# Reading an antibody interface on an ABM domain, one trial at a time

The surface this Fv covers on its target, an ABM domain-containing protein from Actinomycetota, spans two helical stretches, nearby loops and part of a strand, and mixes hydrophobic and charged side chains. All structures and binding outcomes here are computed, not measured.

Target: MHAVVFQVDLKEGQEEKQVREELDQLIGFVETLPGFVRGTWVNDGRRGLSLVFFESEEAARNVAAGASMPPDSTVTLRSVDVYEVWGEAPR

Starting Fv: VH: QVQLLESGGKLVKPGGSLRLSCAASGFKFEDVAMIWIRQAPGKGLEWISYINFNGSDIIYADSLMGRFTISRDNAKNSLYLQMNSLRTEDTAVYYCARYVLVFDYRRGLWYETYHWGQGTLVTVSS VL: DIVMTQSPLSLPVTPGEPASISCRSSQSLLNSNGNNDLEWYLQKPGQSPQLLIYLASNRASGVPDRFSGSGSGTDFTLKISRVEAEDAGVYYCMQDLQLPLTFGGGTKVEIK

A model of the two together, with the target as the first chain:
């Protein structure tokens, strides 16, 4: 199992409501991607980070290679990186 | 900027060998599958070969009859096609292409496609 | 291998008139997501092929709305509502359902 790590910056002048609405739309789309397992999206009000897990390295790399944001998005995509999952601790 | 630049096409005699290169930039080359496609002068398009992101899965068109070898060097962002026992019917423009998973999350659509290079001409003639 | 059959092979068109190109596959192109893995490309003279239509009916970015794709399963059509001089070239359909990738034989659109 591999994770794609996305890092974003929130653009200036964006209302939190608009940012959250765009994120909800993005999450709904990400759930449809080939090999999707689960994801976690976190944000501190200036920067966002997400871990999105995929069944295979190939699925993760295909997603990472295709990732982009529209020019009018509320965020700027700073990086997209693929990691192998080395461990997980369930609740 | 995403770029794919093929090189190495030239005039060779039948029975000869030639190695084509495809230099990639503007994306993480090690993340994507690559293909070769060719087009004989005045003819249609023919898929030649596929190689996945790490080279563990390679597929050739049956028409090549084992004469061509695809390879990649991810450290050099380069794709290769070694062509042996060349024939006049191998005369073509050779394109490399990268696999792309394209997203449009606002429309809820994603699709698979290929981004093509500029091509390099191989001429096999006496 | 999936055989792609295109017609017509040559299509002379007067500027401003419509054009229609047919593509037929030897088996269904419907994928497991319910979409048809059929693309249309235009190759202008001296250039590499450019994507026009993906998933049978969706225009790629920057493609004018005079281009439309339709069809499902094994029968597909590309239409140009009003042909312009810049539309001249060879049009190809391609299936991306399985390897080997296969292309139609091409339709040469010529402006009269």
């Amino acid at each position: 199992m591999h994770a794609v790590v996305f890092q974003v910056d929130l653009k200036e002048g964006q209302e939190e409501k608009q940012v959250r609405e765009e994120l909800d739309q993005l999450i709904g789309f990400v759930e449809t991607l080939p090999g999707f397992v689960r994801g976690t999206w976190v944000n501190d009000g200036r920067r966002g980070l997400s871990l999105v897990f995929f069944e295979s390295e190939e699925a993760a790399r295909n997603v990472a290679a295709g990732a982009s944001m529209p020019p009018d998005s509320t965020v700027t995509l700073r990086s997209v990186d693929v990691y192998e999952v080395w461990g997980e601790a369930p609740r | 900027q995403v770029q794919l630049l093929e090189s190495g096409g030239k005039l060779v005699k039948p029975g000869g060998s030639l190695r084509l290169s495809c230099a990639a930039s503007g994306f993480k080359f090690e993340d994507v599958a690559m293909i070769w496609i060719r087009q004989a002068p005045g003819k249609g398009l023919e898929w030649i070969s596929y190689i996945n992101f790490n080279g563990s899965d390679i597929i050739y068109a049956d028409s090549l009859m084992g004469r061509f070898t695809i390879s990649r060097d991810n450290a050099k962002n380069s794709l290769y096609l070694q062509m042996n026992s060349l024939r006049t019917e191998d005369t073509a423009v050779y394109y490399c292409a990268r696999y792309v998973l394209v997203f449009d999350y606002r429309r809820g659509l994603w699709y698979e496609t290929y981004h093509w290079g500029q091509g390099t001409l191989v001429t096999v003639s006496s | 291998d999936i055989v792609m059959t295109q017609s017509p092979l040559s299509l002379p068109v007067t500027p401003g008139e419509p054009a229609s190109i047919s593509c037929r596959s030897s088996q269904s192109l419907l994928n497991s997501n319910g979409n048809n893995d059929l693309e249309w490309y235009l190759q202008k003279p001296g250039q590499s092929p450019q994507l026009l239509i993906y998933l049978a009916s969706n225009r790629a970015s920057g493609v004018p709305d005079r281009f439309s794709g339709s069809g499902s399963g094994t029968d597909f059509t590309l239409k140009i509502s009003r042909v312009e001089a810049e539309d001249a070239g060879v049009y190809y359909c391609m299936q991306d359902l399985q390897l080997p990738l296969t292309f139609g034989g091409g339709t040469k659109v010529e402006i009269k």

Numbering runs sequentially along each chain, not by an antibody scheme. Binder residues carry their chain name (every replacement is in VH, none in VL), and unprefixed residues are the target's. Each trial is compared with the parent, the best design so far.

## 1. VH F103V + Y105F

In CDR-H3, VH F103 lies against target F29, L33, V63, G66 and A67. VH Y105 contacts E22, Q25, L26, F29, M69 and P70, hydrogen bonding to E22. If both replacements are made, binding is likely to be better, and this variant becomes the parent.

VH F105 keeps those neighbours without the hydrogen bond. VH V103 forms backbone hydrogen bonds with G66 and S68, and VH L109 reaches F29 and L33, while VH Y99 and VH L101 lose their packing on N62. Valine may let the loop settle closer, though neither replacement is tested alone.

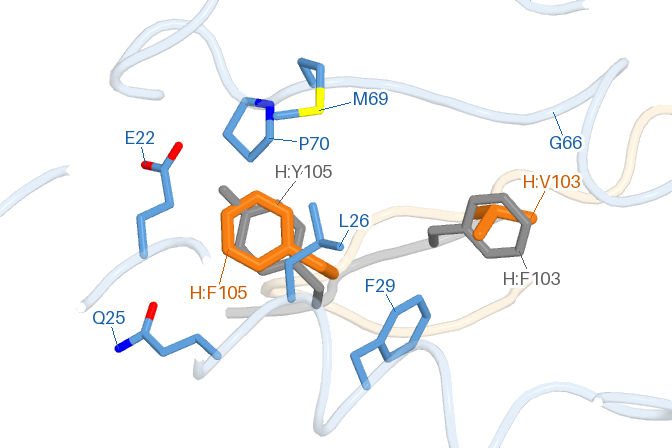
VH F103V + Y105F near target E22, F29, G66 and P70, with old side chains gray, new ones orange and target residues blue. The close-ups each come from a single predicted structure, whose polar contacts are dashed; some don't hold up in repeat predictions, and the text doesn't count them.

## 2. VH F105S

VH F105 occupies the site lined by target L26, F29, M69 and P70. With serine, predicted binding strength shrinks sharply. No reliable pose emerges; presumably a small polar group cannot replace the ring's hydrophobic surface.

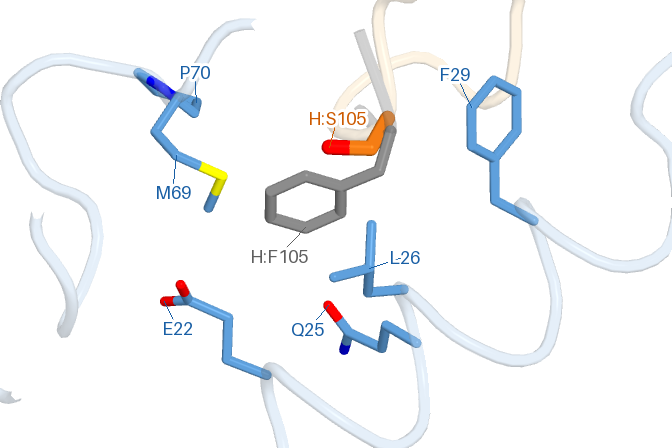
VH F105S beside target L26, F29, M69 and P70.

## 3. VH F53Y

In CDR-H2, VH F53 rests against target E57, E58 and R61. Tyrosine gives a predicted affinity loss. It keeps these contacts and adds a hydrogen bond to E57, which may not repay the cost of stripping water from the hydroxyl and carboxylate.

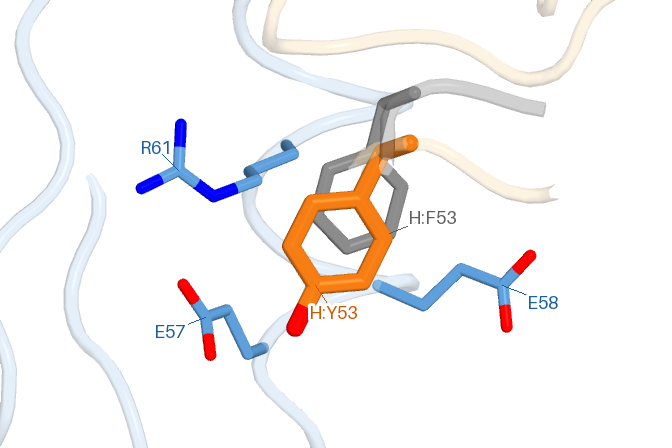
VH F53Y beside target E57, E58 and R61.

## 4. VH Y99R

VH Y99, early in CDR-H3, has no consistent target contact in the parent. With arginine there, binding is likely to be better, and the replacement is carried forward. Arginine makes no lasting contact either, so the contacts do not explain the gain.

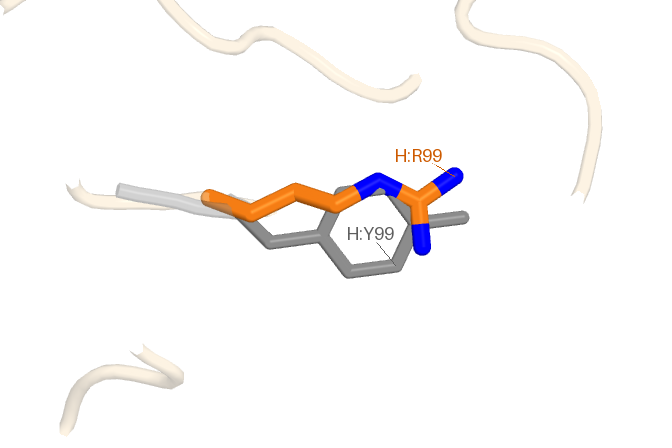
VH Y99R, with no target residue close enough to draw.

## 5. VH D104L + L109F

In CDR-H3, VH D104 touches target P70, and VH L109 covers F29 and L33. For this variant, modelled binding strength falls steeply. There is no dependable pose to inspect; losing a polar group, adding bulk or both could be responsible.

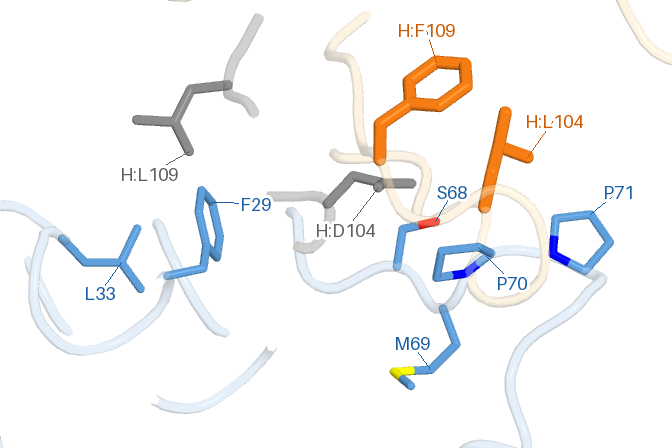
VH D104L + L109F laid onto the parent's pose, near target F29, L33 and P70.

## 6. VH D104N + L109F

The same phenylalanine replaces the leucine on target F29 and L33, while the aspartate beside P70 becomes asparagine. The result is a predicted affinity loss.

VH F109 adds P34, but VH N104 only grazes F29 and P70. The setback is milder than in trial 5, suggesting that VH position 104 tolerates a polar amide better than leucine.

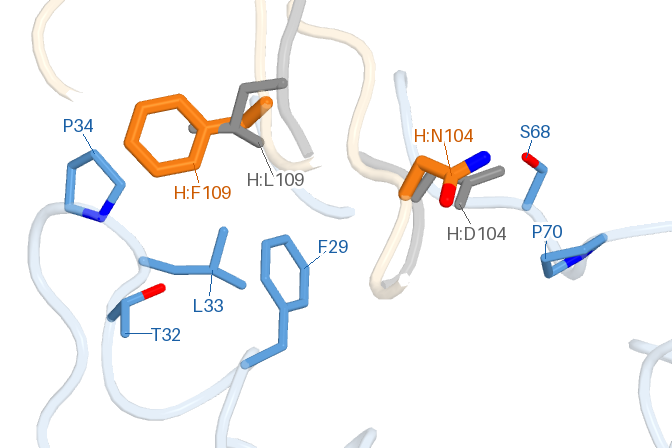
VH D104N + L109F near target F29, L33, P34 and P70.

## 7. VH R106T + G108Y

In CDR-H3, VH R106 forms salt bridges with target E22 and D72, hydrogen bonds to Q25 and touches P70. VH G108 just brushes F29. If both are replaced, binding is likely to be poorer.

VH Y108 hydrogen bonds to Q25 and meets F29, but VH T106 hardly reaches P70, and VH F105 loses E22 and Q25. The new contacts probably cannot offset the missing salt bridges and altered loop packing.

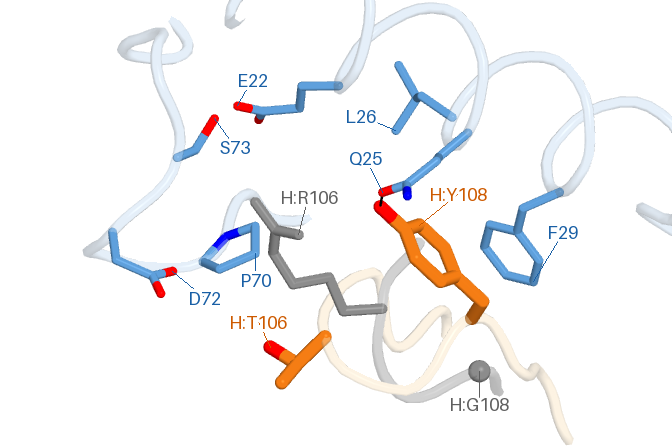
VH R106T + G108Y near target E22, Q25, F29 and D72.

## 8. VH L101D + L109D

VH L101 in CDR-H3 skims target N62 and G66, while VH L109 sits on F29 and L33. With two aspartates, expected binding strength shrinks greatly. No trustworthy pose is found. Charge beside a hydrophobic patch is a plausible cause, though the two effects cannot be separated.

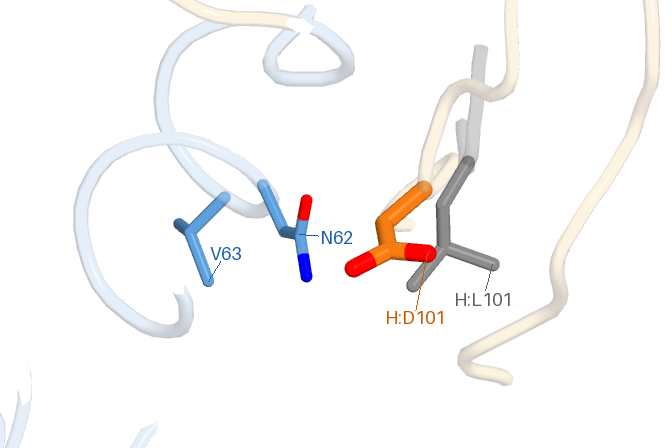
VH L101D beside target N62 and V63.

## 9. VH L101Y + G108N

Both old residues make only glancing contact, VH L101 with target N62 and G66, and VH G108 with F29. The pair brings a large predicted affinity loss.

VH Y101 reaches P34, N62 and V63, and VH N108 meets F29. However, VH V103 loses its backbone bond to S68, and VH F105 loses E22 and Q25. Bulk on the flanks seems to unseat the loop's centre.

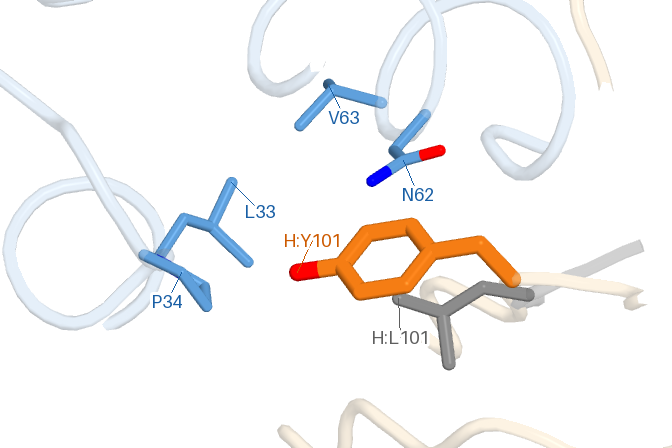
VH L101Y near target L33, P34, N62 and V63.

## 10. VH F53W + D104E

VH F53 contacts target E57, E58 and R61, and VH D104 contacts P70. If both are enlarged, binding is likely to be poorer.

VH W53 loses E58, and VH E104 trades P70 for a hydrogen bond to S68. VH R106 also leaves P70, and VH L109 leaves F29, so the larger side chains may shift the overall fit.

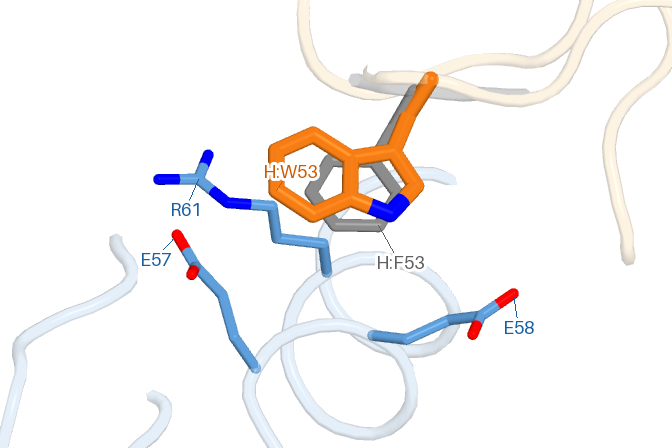
VH F53W beside target E57, E58 and R61.

## 11. VH R106Y

VH R106 pairs with target E22 and D72 and also contacts Q25 and P70. For the tyrosine variant, computed binding strength drops sharply.

Tyrosine keeps P70 and hydrogen bonds to D72, but both salt bridges go, and VH F105 loses E22 and P70. This single replacement suggests that the acidic pair needs a positive partner.

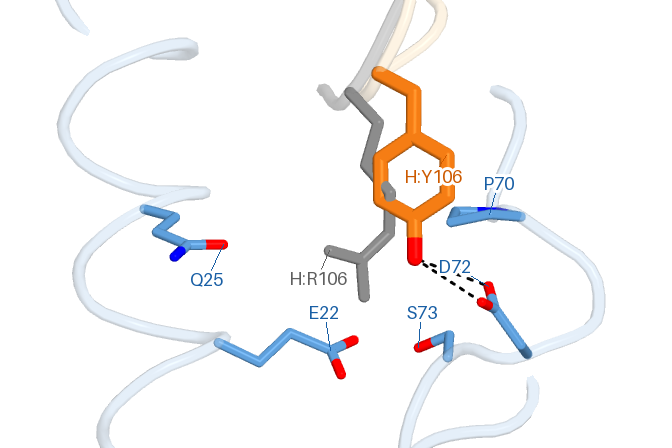
VH R106Y near target E22, Q25, P70 and D72.

## 12. VH K28Y + F105L

In CDR-H1, VH K28 forms a salt bridge with target D81 and hydrogen bonds to the V80 backbone. VH F105 sits among L26, F29, M69 and P70. Replacing both yields a large predicted affinity loss. The pose is uncertain, perhaps because two separate anchors weaken together.

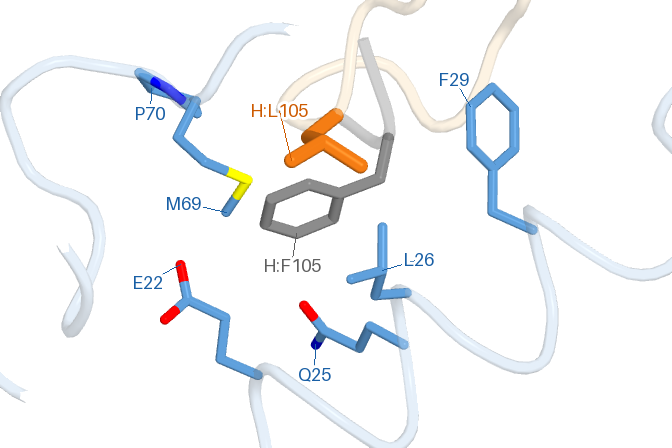
VH F105L beside target L26, F29, M69 and P70.

## 13. VH D31E + R106E

VH D31 in CDR-H1 pairs with target R61 and touches A65, while VH R106 bridges E22 and D72. If both become glutamate, binding is likely to be far poorer. No convincing pose results. Repulsion between VH E106 and the acidic pair is the obvious suspect, but VH D31E may contribute.

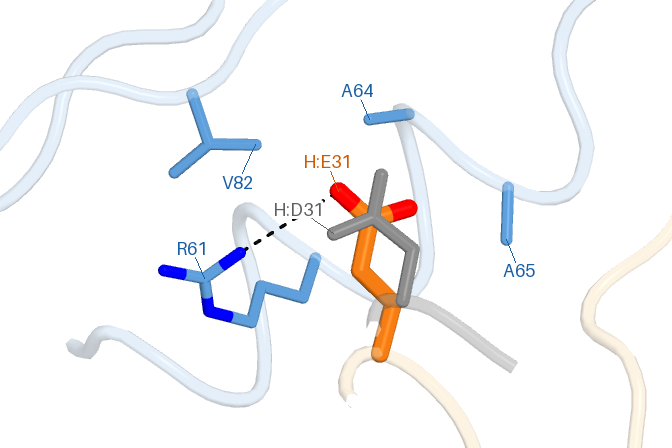
VH D31E near target R61, A64, A65 and V82.

## 14. VH E30S + G108V

VH E30 in CDR-H1 lightly contacts target R61, as VH G108 does F29. For this variant, predicted binding strength shrinks greatly.

VH V108 settles against F29 and VH Y50 hydrogen bonds to E58, but VH K28 leaves V80 and D81 and ends up near the like-charged R61. Losing that anchor probably outweighs the gains, whichever replacement causes the shift.

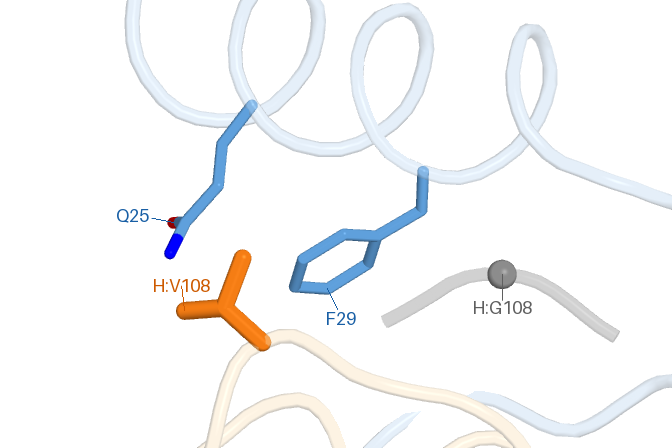
VH G108V near target Q25 and F29, with the parent laid onto the new pose.

## 15. VH F105M

VH F105 touches target E22, Q25, L26, F29, M69 and P70. Methionine leads to a large predicted affinity loss.

It misses E22 and M69, while VH R106 loses its bond to Q25 and VH L109 leaves F29. Hydrophobicity alone appears insufficient: the site seems to need a broad, rigid ring.

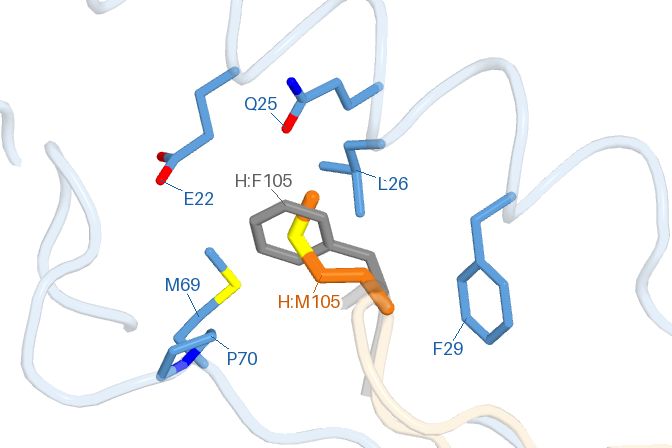
VH F105M among target E22, L26, F29, M69 and P70.

## 16. VH F53Y + V103F

VH F53 lies on target E57, E58 and R61. VH V103 touches F29, L33 and G66, with backbone bonds to G66 and S68. With both replacements, binding is likely to be much poorer.

VH Y53 again bonds to E57, while VH F103 loses L33 and both backbone bonds. The drop exceeds that for VH F53Y alone, supporting the idea that valine lets the backbones meet.

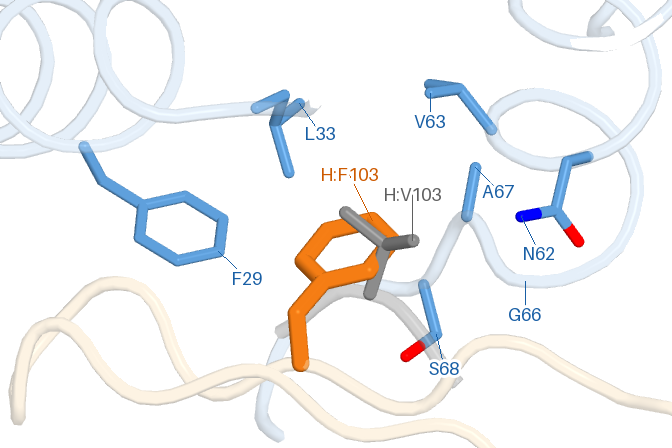
VH V103F near target F29, L33, G66 and S68.

## 17. VH D31T + V102L

VH D31 engages target R61 and A65, while VH V102 in CDR-H3 grazes G66 and S68. For this pair, modelled binding strength falls heavily. Without a reliable pose, the cause stays open: threonine may suit R61 poorly, or leucine may crowd the neighbouring backbone bonds.

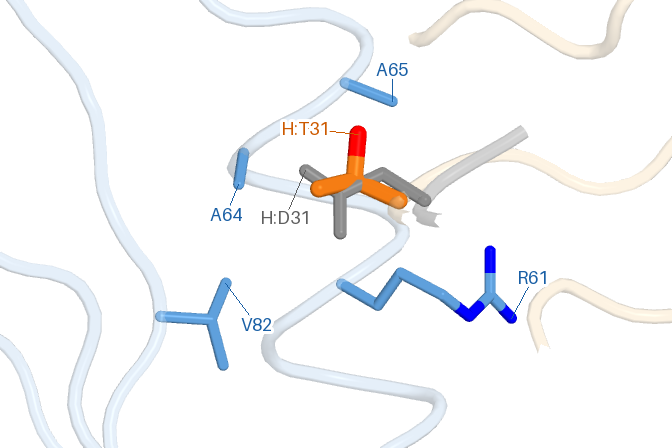
VH D31T near target R61, A64, A65 and V82.

## 18. VH D31N + V32P

VH D31 has its salt bridge to target R61 and touches A65, which its CDR-H1 neighbour VH V32 scarcely reaches. The variant gives a predicted affinity gain and becomes the parent.

VH N31 holds R61 through a hydrogen bond and keeps A65, which VH P32 and VH V100 now also press against. Proline may stiffen the loop in a helpful shape, but the gain belongs to the pair.

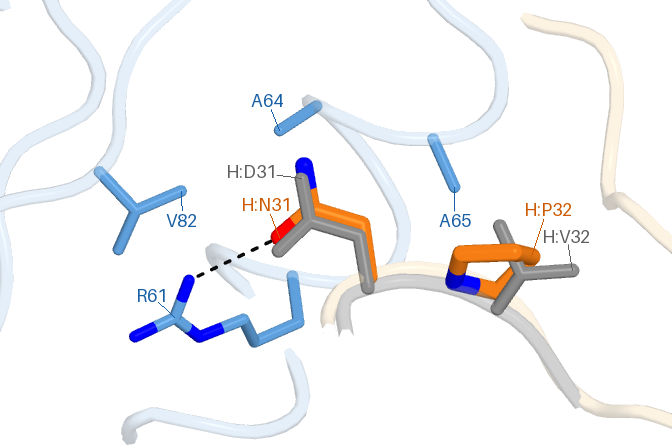
VH D31N + V32P near target R61, A64, A65 and V82.

## The best design and what the target wants

The best design carries VH D31N + V32P + Y99R + F103V + Y105F. It is predicted to bind far better than the start, with a confidently modelled interface.

Final Fv: VH: QVQLLESGGKLVKPGGSLRLSCAASGFKFENPAMIWIRQAPGKGLEWISYINFNGSDIIYADSLMGRFTISRDNAKNSLYLQMNSLRTEDTAVYYCARRVLVVDFRRGLWYETYHWGQGTLVTVSS VL: DIVMTQSPLSLPVTPGEPASISCRSSQSLLNSNGNNDLEWYLQKPGQSPQLLIYLASNRASGVPDRFSGSGSGTDFTLKISRVEAEDAGVYYCMQDLQLPLTFGGGTKVEIK

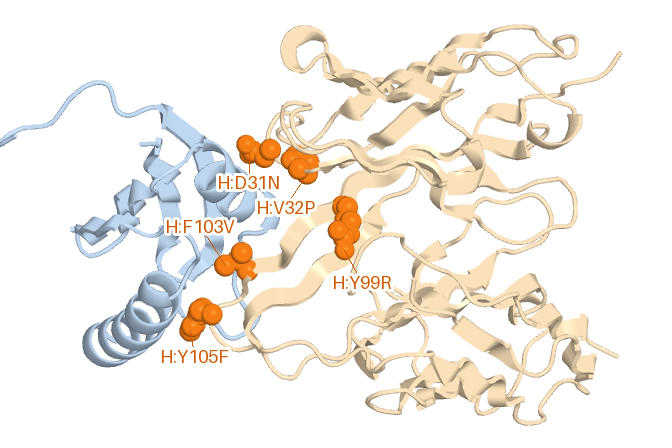
The final complex, with the target pale blue, the binder pale orange and side chains that differ from the start as orange spheres.

In CDR-H3, the predictions favor an aromatic ring at VH 105 against target L26, F29, M69 and P70, and arginine at VH 106 between E22 and D72. They also favor compact valine at VH 103, with backbone bonds to G66 and S68. Around that core, they support keeping VH D104, VH G108 and VH L109, along with the unexplained VH R99.

Elsewhere, they favor VH K28 at target V80 and D81, phenylalanine at VH 53 against E57, E58 and R61, and the asparagine and proline pair at VH 31 and 32 beside R61 and A65.

They argue against removing the ring at VH 105 or the positive charge at VH 106, placing acids beside F29 and L33, and enlarging the flanks of CDR-H3. In these models, a new contact seldom pays if it displaces an existing anchor.